The target is an RNA pseudouridylate synthase from Schleiferilactobacillus.

Target sequence: MRAQLQAWRIPKKWIHFLRIERAVQVNGGYRSMHEMMRAGETVTLQFRNVEAAAQDYPGTEASRLSLCHDDPDVLVVDKPAGEKMHPNQVGEGGTLMNDAASYLRAQGAAAEMVHRLDQATSGAVLIAKNPLVVPLLNRQLAVKALHREYLAVVPATPVLPDQGHFTGPILHSPTDVRRRVVDEKNGQAADTEFRVLARSPRGQLLLLTLHSGRTHQIRVHLAHAGLPILGDPLYGPDADHVPADGMLLHAWRLTWETPLGFGRQTAVAPVPERFYATGFFPM

Starting minibinder sequence: MPRKRRYDILIIFVIDEDGNTKRFVIKRNDNAPDPRWYAFIKYKRPGSDEPVYLEVLGVREERRDDDYSDLIVRYRDPDGNIEENRFRWRRDR

Computed backbone of the complex, before any changes:
């Protein structure tokens, strides 16, 4: 029994809990961790009174989610640019997490935040559907098994090499609480890998892979390189005069290990229409 | 003050003689005004690159005795046949 649970990547803390609660059944009958398993048997793991980790997000009866993926463990949604990720105040509505909570309520699930996008960023957000999945996905973030790929459009100059890394450590700005900066002395380690997919007089199209997840990481790294993302309302040259939903940064592909086995899954948030005016994407 | 949601969750692995695996997740939000069981099924053949999602047609609970219910999941298998699986649920005491 124990060896099979470990092969399914069931956490050691859960194996301990299941043993103490006598919550492992085989073919409808209790079985101890020390007993042998046989092929063709059915294994049931029971978890009772599991508390959600996140607060309840008050939602509306109507949800405007764009779904990328929906399974027993996770929901992946396409967040629009300019939409807040989650409430900052108790009772605040109109955020992605409020909409996700409304959608998941019909399934008897809660929306559990694992990672987030900046308000101005669009694209794929992974949301846990039960509290047992949250620590499994947090582990994947920590060991970089949760793979995050972004598309961005930056100015045509200075010209980037075909590929590389931005590794400037990231710190809170000492002069603006909304901003982050590269600070080689006091910053936290950060790594943004890039590849140039296309170049034109209108800009450079980048594929970016995160090897860390610091606040504003892609935006700060690109701005520090003299290439603020086009339409960035915070780090761009015209920050006070650009729409909150016009930034050309998109969380394009998200790849994760399926919780409790069954391999890897990829979800794609489609390239949003605002990118088409750049000329990099065929109609 | 926000109330934390509470869940009853079953994770069930059904493995046939050929090593094909169905993973059921059956859950209920215990604090919902009309609590129901919901089920999801992933299916995988050995050596497959991606799991297949099976269509769940319904979940029902049948009380057996003071301690146990059966949860019956009705679903469409990979070949398109309608099947039912019965799983024992130990109710909270």
């Amino acid at each position: 029994m124990r060896a099979q649970l470990q092969a399914w990547r069931i956490p050691k803390k859960w194996i301990h809990f299941l043993r103490i609660e006598r919550a492992v059944q085989v073919n409808g009958g209790y079985r101890s961790m020390h007993e042998m398993m046989r092929a063709g048997e059915t294994v049931t793991l029971q978890f009772r009174n599991v508390e959600a980790a996140a607060q309840d997000y008050p939602g509306t009866e109507a949800s405007r989610l764009s779904l990328c993926h929906d399974d027993p463990d996770v929901l992946v949604v396409d967040k629009p640019a300019g939409e807040k990720m989650h409430p900052n105040q108790v009772g605040e509505g109109g955020t992605l997490m409020n909409d996700a909570a409304s959608y998941l309520r019909a399934q008897g699930a809660a929306a559990e935040m694992v990672h987030r996008l900046d308000q101005a960023t669009s694209g794929a957000v992974l949301i846990a559907k039960n509290p047992l999945v949250v620590p499994l996905l947090n582990r994947q973030l920590a060991v970089k098994a949760l793979h995050r790929e972004y598309l961005a459009v930056v100015p045509a100059t200075p010209v980037l090499p075909d590929q590389g890394h931005f590794t400037g450590p990231i710190l809170h700005s000492p002069t603006d609480v909304r901003r982050r900066v590269v600070d080689e002395k006091n910053g936290q380690a950060a790594d943004t890998e890039f590849r140039v997919l296309a170049r034109s007089p209108r800009g450079q199209l980048l594929l970016l892979t995160l090897h860390s997840g610091r606040t504003h990481q892609i935006r700060v790294h690109l701005a520090h390189a003299g290439l603020p993302i086009l339409g960035d309302p915070l780090y761009g040259p015209d920050a006070d005069h650009v729409p909150a939903d016009g930034m050309l940064l998109h969380a394009w592909r998200l790849t994760w290990e399926t919780p409790l086995g069954f391999g890897r899954q990829t979800a794609v948030a489609p390239v949003p229409e605002r990118f088409y005016a750049t000329g990099f994407f065929p109609m | 003050m926000p109330r934390k949601r509470r869940y009853d969750i079953l994770i069930i692995f059904v493995i046939d003689e050929d090593g094909n695996t169905k993973r059921f997740v059956i859950k209920r939000n215990d604090n919902a005004p009309d609590p129901r069981w919901y089920a999801f099924i992933k299916y995988k053949r050995p050596g497959s690159d991606e799991p297949v999602y099976l269509e769940v047609l319904g979940v029902r609970e049948e009380r057996r005795d003071d301690d146990y219910s059966d949860l019956i999941v009705r679903y469409r298998d990979p070949d398109g046949n309608i099947e039912e699986n019965r799983f024992r649920w130990r109710r909270d005491r």

Every structure and binding outcome here was computed, and none was measured.

## Variant 1: V25S

Computationally, the binder carrying V25S bound comparably to the starting design, which remained the running best. Neither valine nor serine at this strand 2 position kept a contact with the target. Elsewhere, binder D92 lost its salt bridge to target R48 at no evident cost.

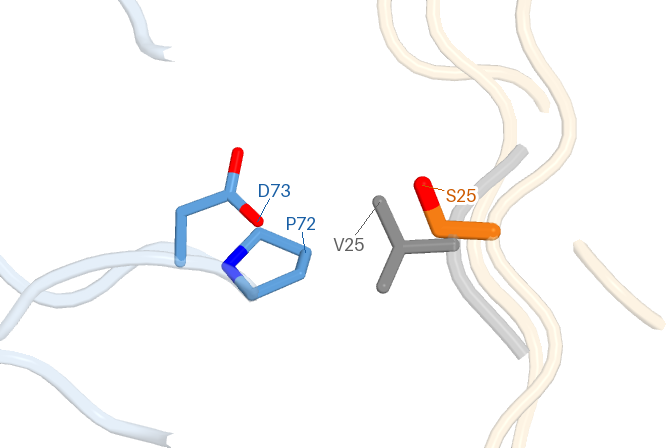
V25S near target P72 and D73, with the old side chain gray, the new one orange and target residues blue. These views use one predicted model apiece and draw its polar contacts as dashes; only those that persist from model to model count as bonds in the text.

## Variant 2: R28H

Once R28H was introduced, the predicted interaction stayed about the same, and the edit was not kept. This strand 2 position engaged the target with neither side chain, so removing its charge probably mattered little.

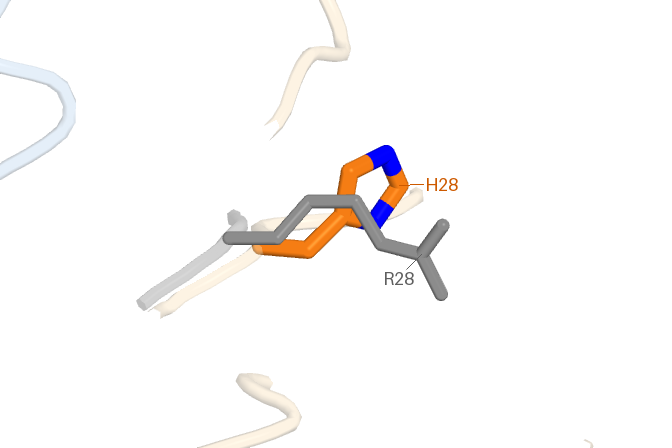
R28H, with no target residue near enough to draw.

## Variant 3: D92Q

With D92Q, the binder likely ranked alongside the running best, which stayed in place. In the binder's C-terminal loop, glutamine still rested against target R48 but gave up the aspartate's salt bridge, suggesting that this charge pair contributed little.

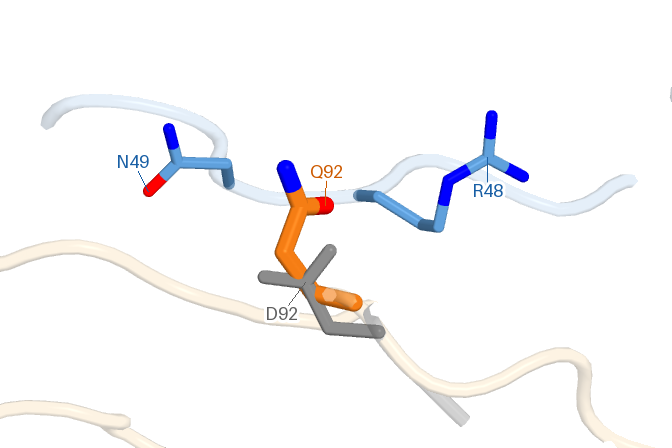
D92Q beside target R48 and N49.

## Variant 4: I12N

Following I12N, predicted binding was essentially unaltered, and the edit was dropped. Isoleucine in binder strand 1 had leaned on target T44. Asparagine kept that contact and added a hydrogen bond. Threonine offers both a methyl and a hydroxyl, which may explain why it accepted either partner.

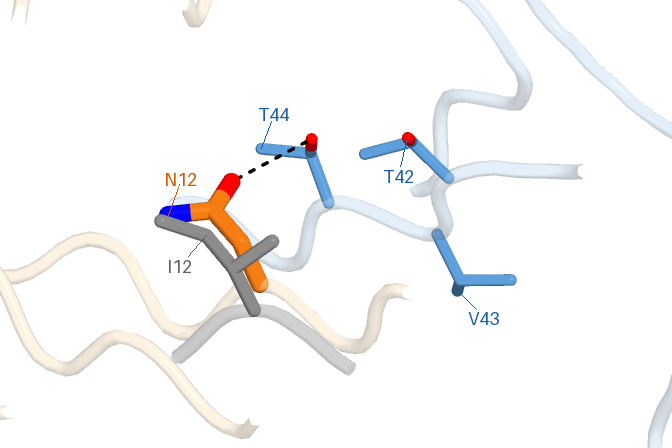
I12N opposite target T42, V43 and T44.

## Variant 5: D92R

Introducing D92R left the predicted affinity about level, so the running best stood. The arginine touched target N49 instead of R48, and binder R93 came near the like-charged target R48. Tolerance of a full charge reversal again suggested a dispensable salt bridge.

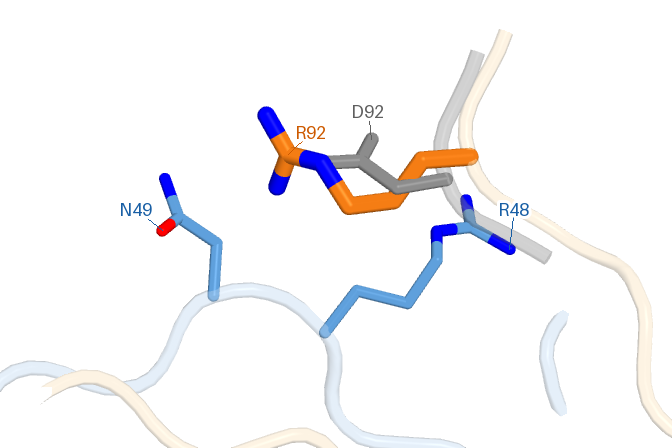
D92R beside target R48 and N49.

## Variant 6: K27Q

Computationally, the binder carrying K27Q bound far more favorably than the running best, and replaced it. Lysine in strand 2 had only grazed target Q107, A109 and K129, whereas glutamine hydrogen-bonded to the backbone of target G108 and K129. A neutral amide can both donate and accept hydrogen bonds, and probably suited these loops better than a positive charge near a target lysine.

Strand 1 also gained nonpolar contacts: binder I9 with target P131, and binder I11 with target W14 and L45.

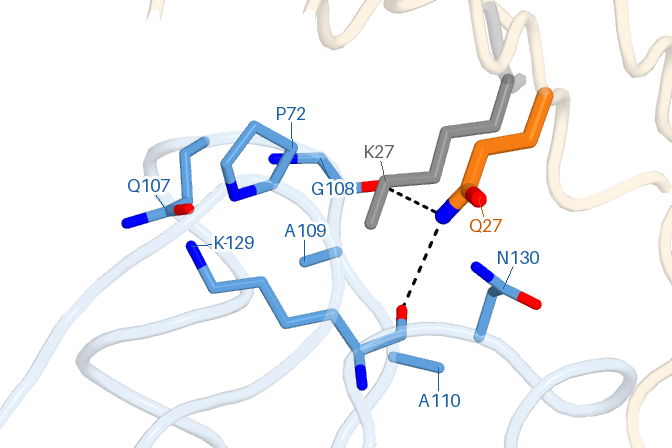
K27Q among target Q107, G108, A109 and K129.

## Variant 7: R23F/Q27R/Y38A

Once R23F/Q27R/Y38A was introduced, the modelled interaction weakened greatly, and the set was discarded. In strand 2, binder F23 reached target W8 but lost the arginine's salt bridge to target D73 and hydrogen bond to the target P259 backbone. Binder R27 lost the glutamine's bonds to the target backbone. In strand 3, alanine gave up the tyrosine's contacts with target Q107 and G108. Any of these losses could have contributed, and this variant did not separate them.

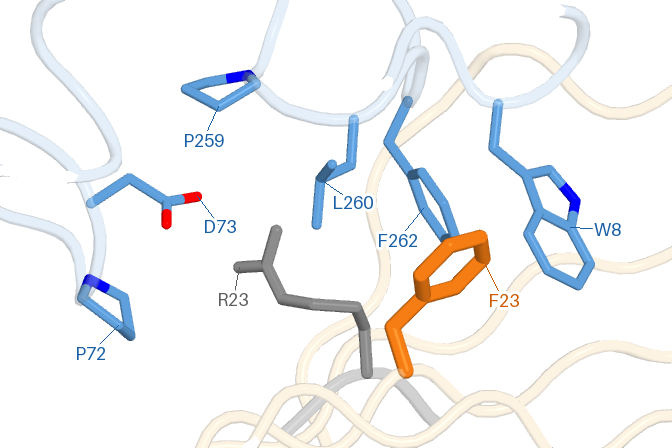
R23F among target W8, D73, P259, L260 and F262.

## Variant 8: I9R

With I9R, the binder likely ranked far below the running best, and the edit was rejected. Isoleucine in strand 1 had nestled against target V50, P131 and L132. Arginine preserved the backbone pairing with target F47 and added a salt bridge to target D73 and a hydrogen bond to target N130.

However, it lost target V50 and P131, while binder I11 lost target W14, L45 and L132. The new polar bonds apparently could not repay the cost of forcing a charge into a hydrophobic patch.

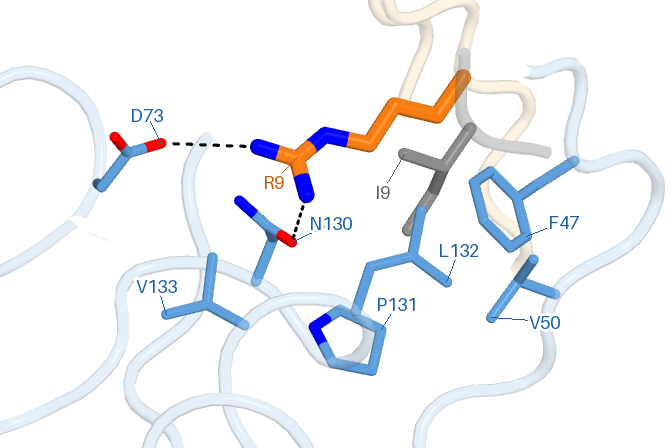
I9R among target V50, D73, N130, P131 and L132.

## Variant 9: R23L

Following R23L, predicted binding was sharply reduced, so the arginine stayed. Leucine retained the contacts with target L260 and F262 but could bond to neither target D73 nor the P259 backbone. Those polar links therefore looked like the main value of binder R23, and their loss may also have hurt variant 7.

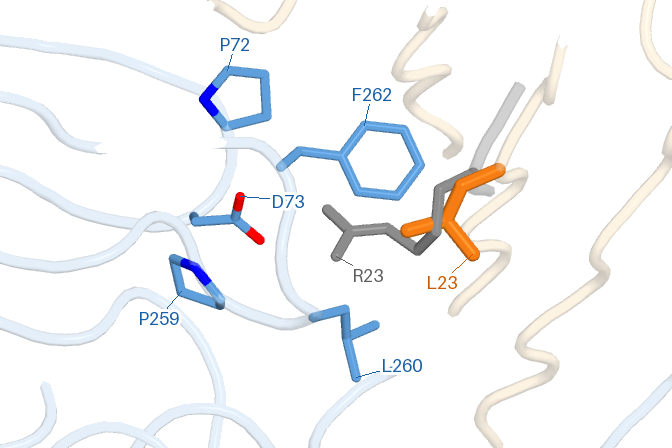
R23L near target D73, P259, L260 and F262.

## Variant 10: Y7F

Introducing Y7F lowered the predicted affinity, and the edit was dropped. Phenylalanine in strand 1 kept the backbone pairing with target N49 and V50 and still touched target A110 and P131, but no longer A52. A few contacts elsewhere also lapsed. The tyrosine hydroxyl had shown no hydrogen bond to the target, so the contacts explained this result only partly.

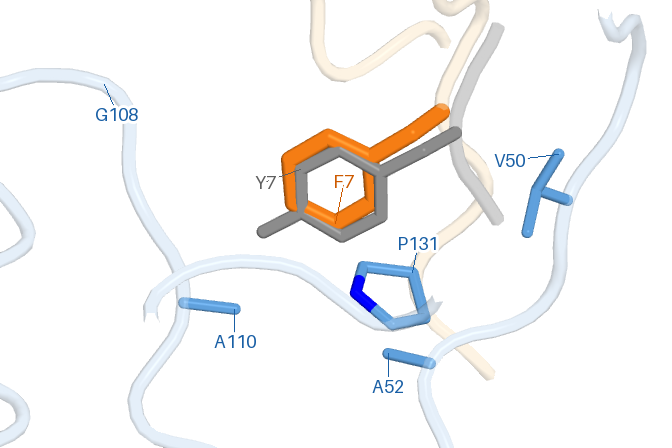
Y7F among target V50, A52, A110 and P131.

## Variant 11: K44R

Computationally, the binder carrying K44R bound comparably to the running best, which was retained. Both long, positive side chains lay against target F262 from strand 3, as expected of a conservative swap.

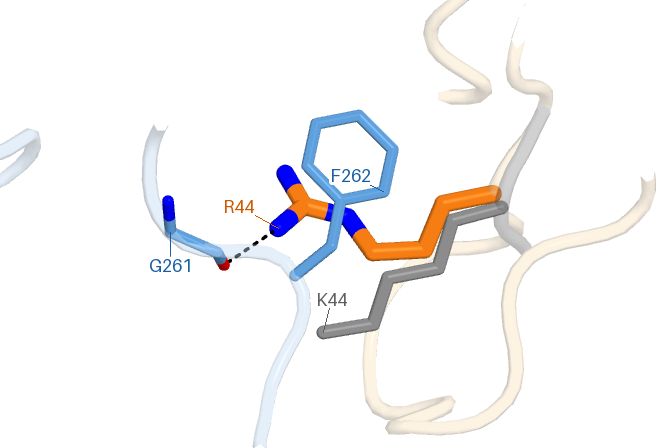
K44R beside target G261 and F262.

## Variant 12: R5P/I12A/K42F

Once R5P/I12A/K42F was introduced, the predicted interaction strengthened, and all three edits were carried forward. In the binder's N-terminal loop, proline kept the backbone hydrogen bond to target A52 and traded a salt bridge with target D56 for close contact with both residues. Binder A12 only brushed target T44, which binder F87 now touched.

In strand 3, binder F42 gave up the lysine's salt bridges to target D71 and D73 but lay against both, along with target P72, T258 and F262. An aromatic ring plausibly suited that proline and phenylalanine, although no single edit could be credited.

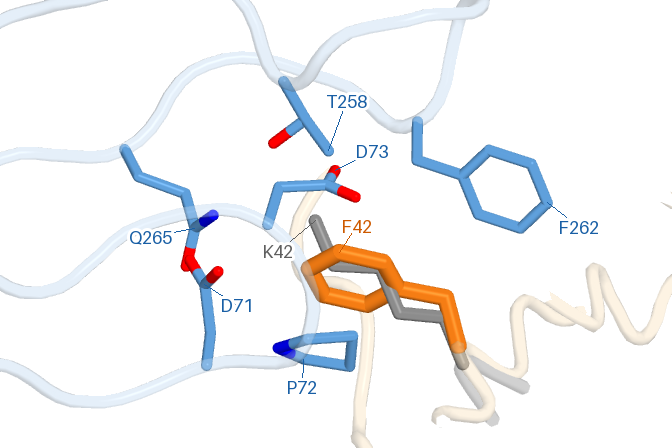
K42F among target D71, P72, D73, T258 and F262.

## Variant 13: Y53T

With Y53T, the binder likely ranked above the running best, and took its place. The loop tyrosine had touched target D70, D71 and P72 and hydrogen-bonded to the D70 backbone. Threonine touched only P72, while binder K4 gained a contact with target A53. The contacts did not readily explain the improvement, though a smaller residue may have fitted better against this target loop.

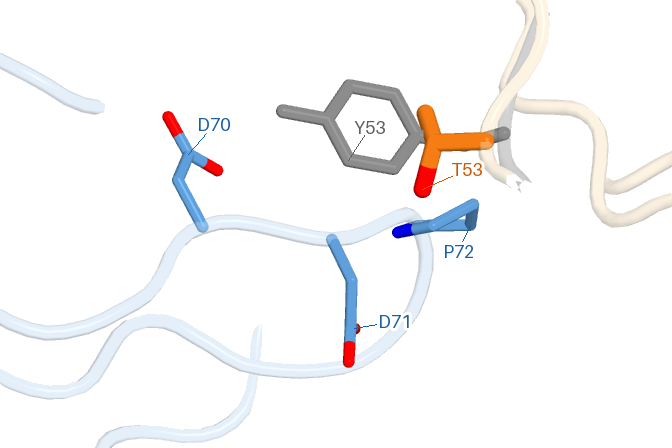
Y53T beside target D70, D71 and P72.

## Variant 14: R90M

Following R90M, predicted binding was about unaltered, and the edit was not kept. Methionine in strand 6 removed a positive charge near target R48 but also a hydrogen bond to the target E21 backbone, effects that may have cancelled. Its own backbone still bonded to target Q46 and R48.

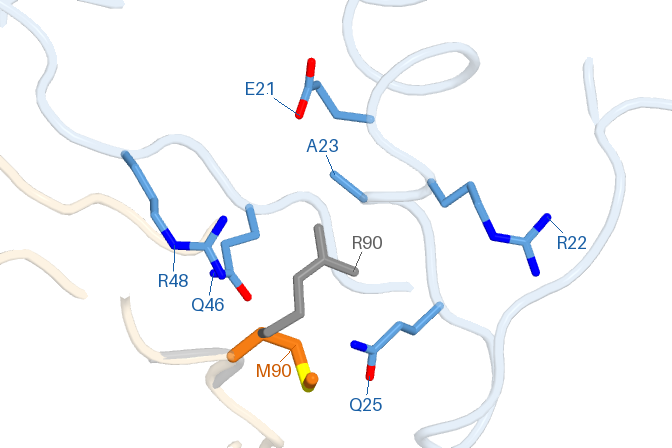
R90M near target E21, Q46 and R48.

## Variant 15: R88L

Introducing R88L kept the predicted affinity roughly level, leaving the running best unchanged. Arginine in strand 6 had skimmed target Q25, G28 and Q46. Leucine settled against G28, but a glycine probably offered too little surface to matter.

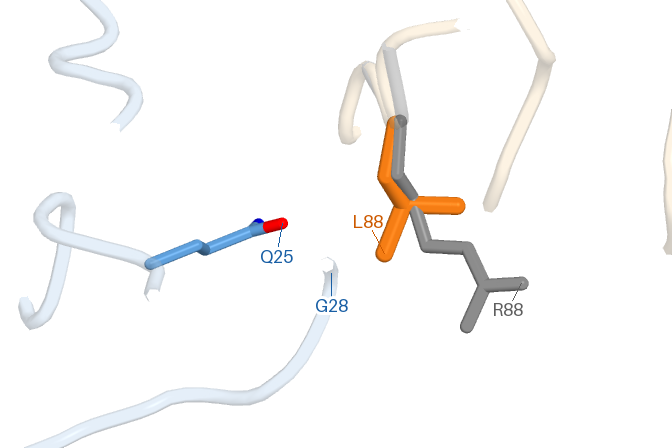
R88L near target Q25 and G28.

## Variant 16: W89R

Computationally, the binder carrying W89R bound much like the running best, and was set aside. The strand 6 tryptophan had rested on target Q46, which arginine hardly reached, so that contact seemed to be a minor one.

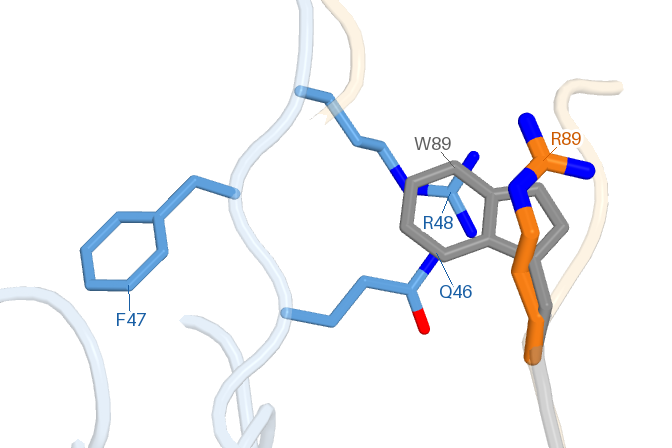
W89R beside target Q46, F47 and R48.

## Variant 17: P51L

Once P51L was introduced, the modelled interaction persisted largely unaltered, and the proline was retained. Leucine in this binder loop extended the contact from target F262 to T258 and Q265. Binder K44 meanwhile lost its hydrogen bond to the target G261 backbone, possibly offsetting any gain.

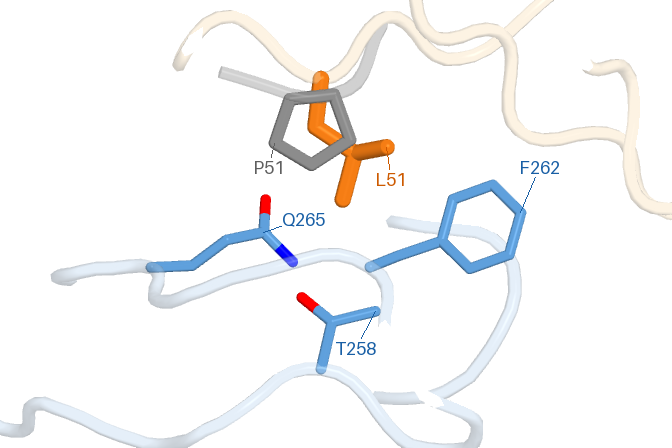
P51L near target T258, F262 and Q265.

## The overall best and what this target wants

The overall best was variant 13, which carried R5P/I12A/K27Q/K42F/Y53T and ranked far above the start, with a confidently predicted interface.

Final sequence: MPRKPRYDILIAFVIDEDGNTKRFVIQRNDNAPDPRWYAFIFYKRPGSDEPVTLEVLGVREERRDDDYSDLIVRYRDPDGNIEENRFRWRRDR

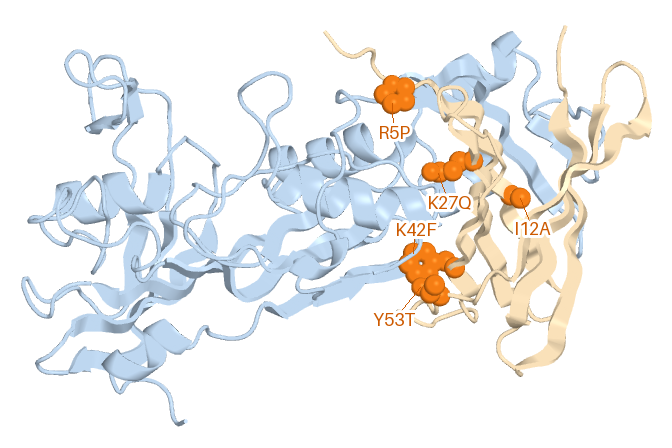
The final complex, with the target pale blue, the binder pale orange and side chains that differ from the start as orange spheres.

The predictions favored a binder whose strand 1 paired with the target backbone from V43 to V50, with binder Y7, I9, I11 and F13 covering nonpolar surface. Tyrosine was preferred to phenylalanine at position 7, and isoleucine strongly to arginine at position 9. In strand 2, they favored specific polar side chains: arginine at 23 for target D73 and the P259 backbone, and glutamine at 27 for the backbone of target G108 and K129. Near target P72, they preferred a small threonine at binder position 53, while binder F42 was supported only together with P5 and A12.

The predictions argued against a positive charge at binder position 9 or 27 and a purely hydrophobic residue at 23. The edits tried at binder positions 25, 28, 44, 51, 88 to 90 and 92 made little difference, and an extra contact or salt bridge alone was a poor guide to predicted binding.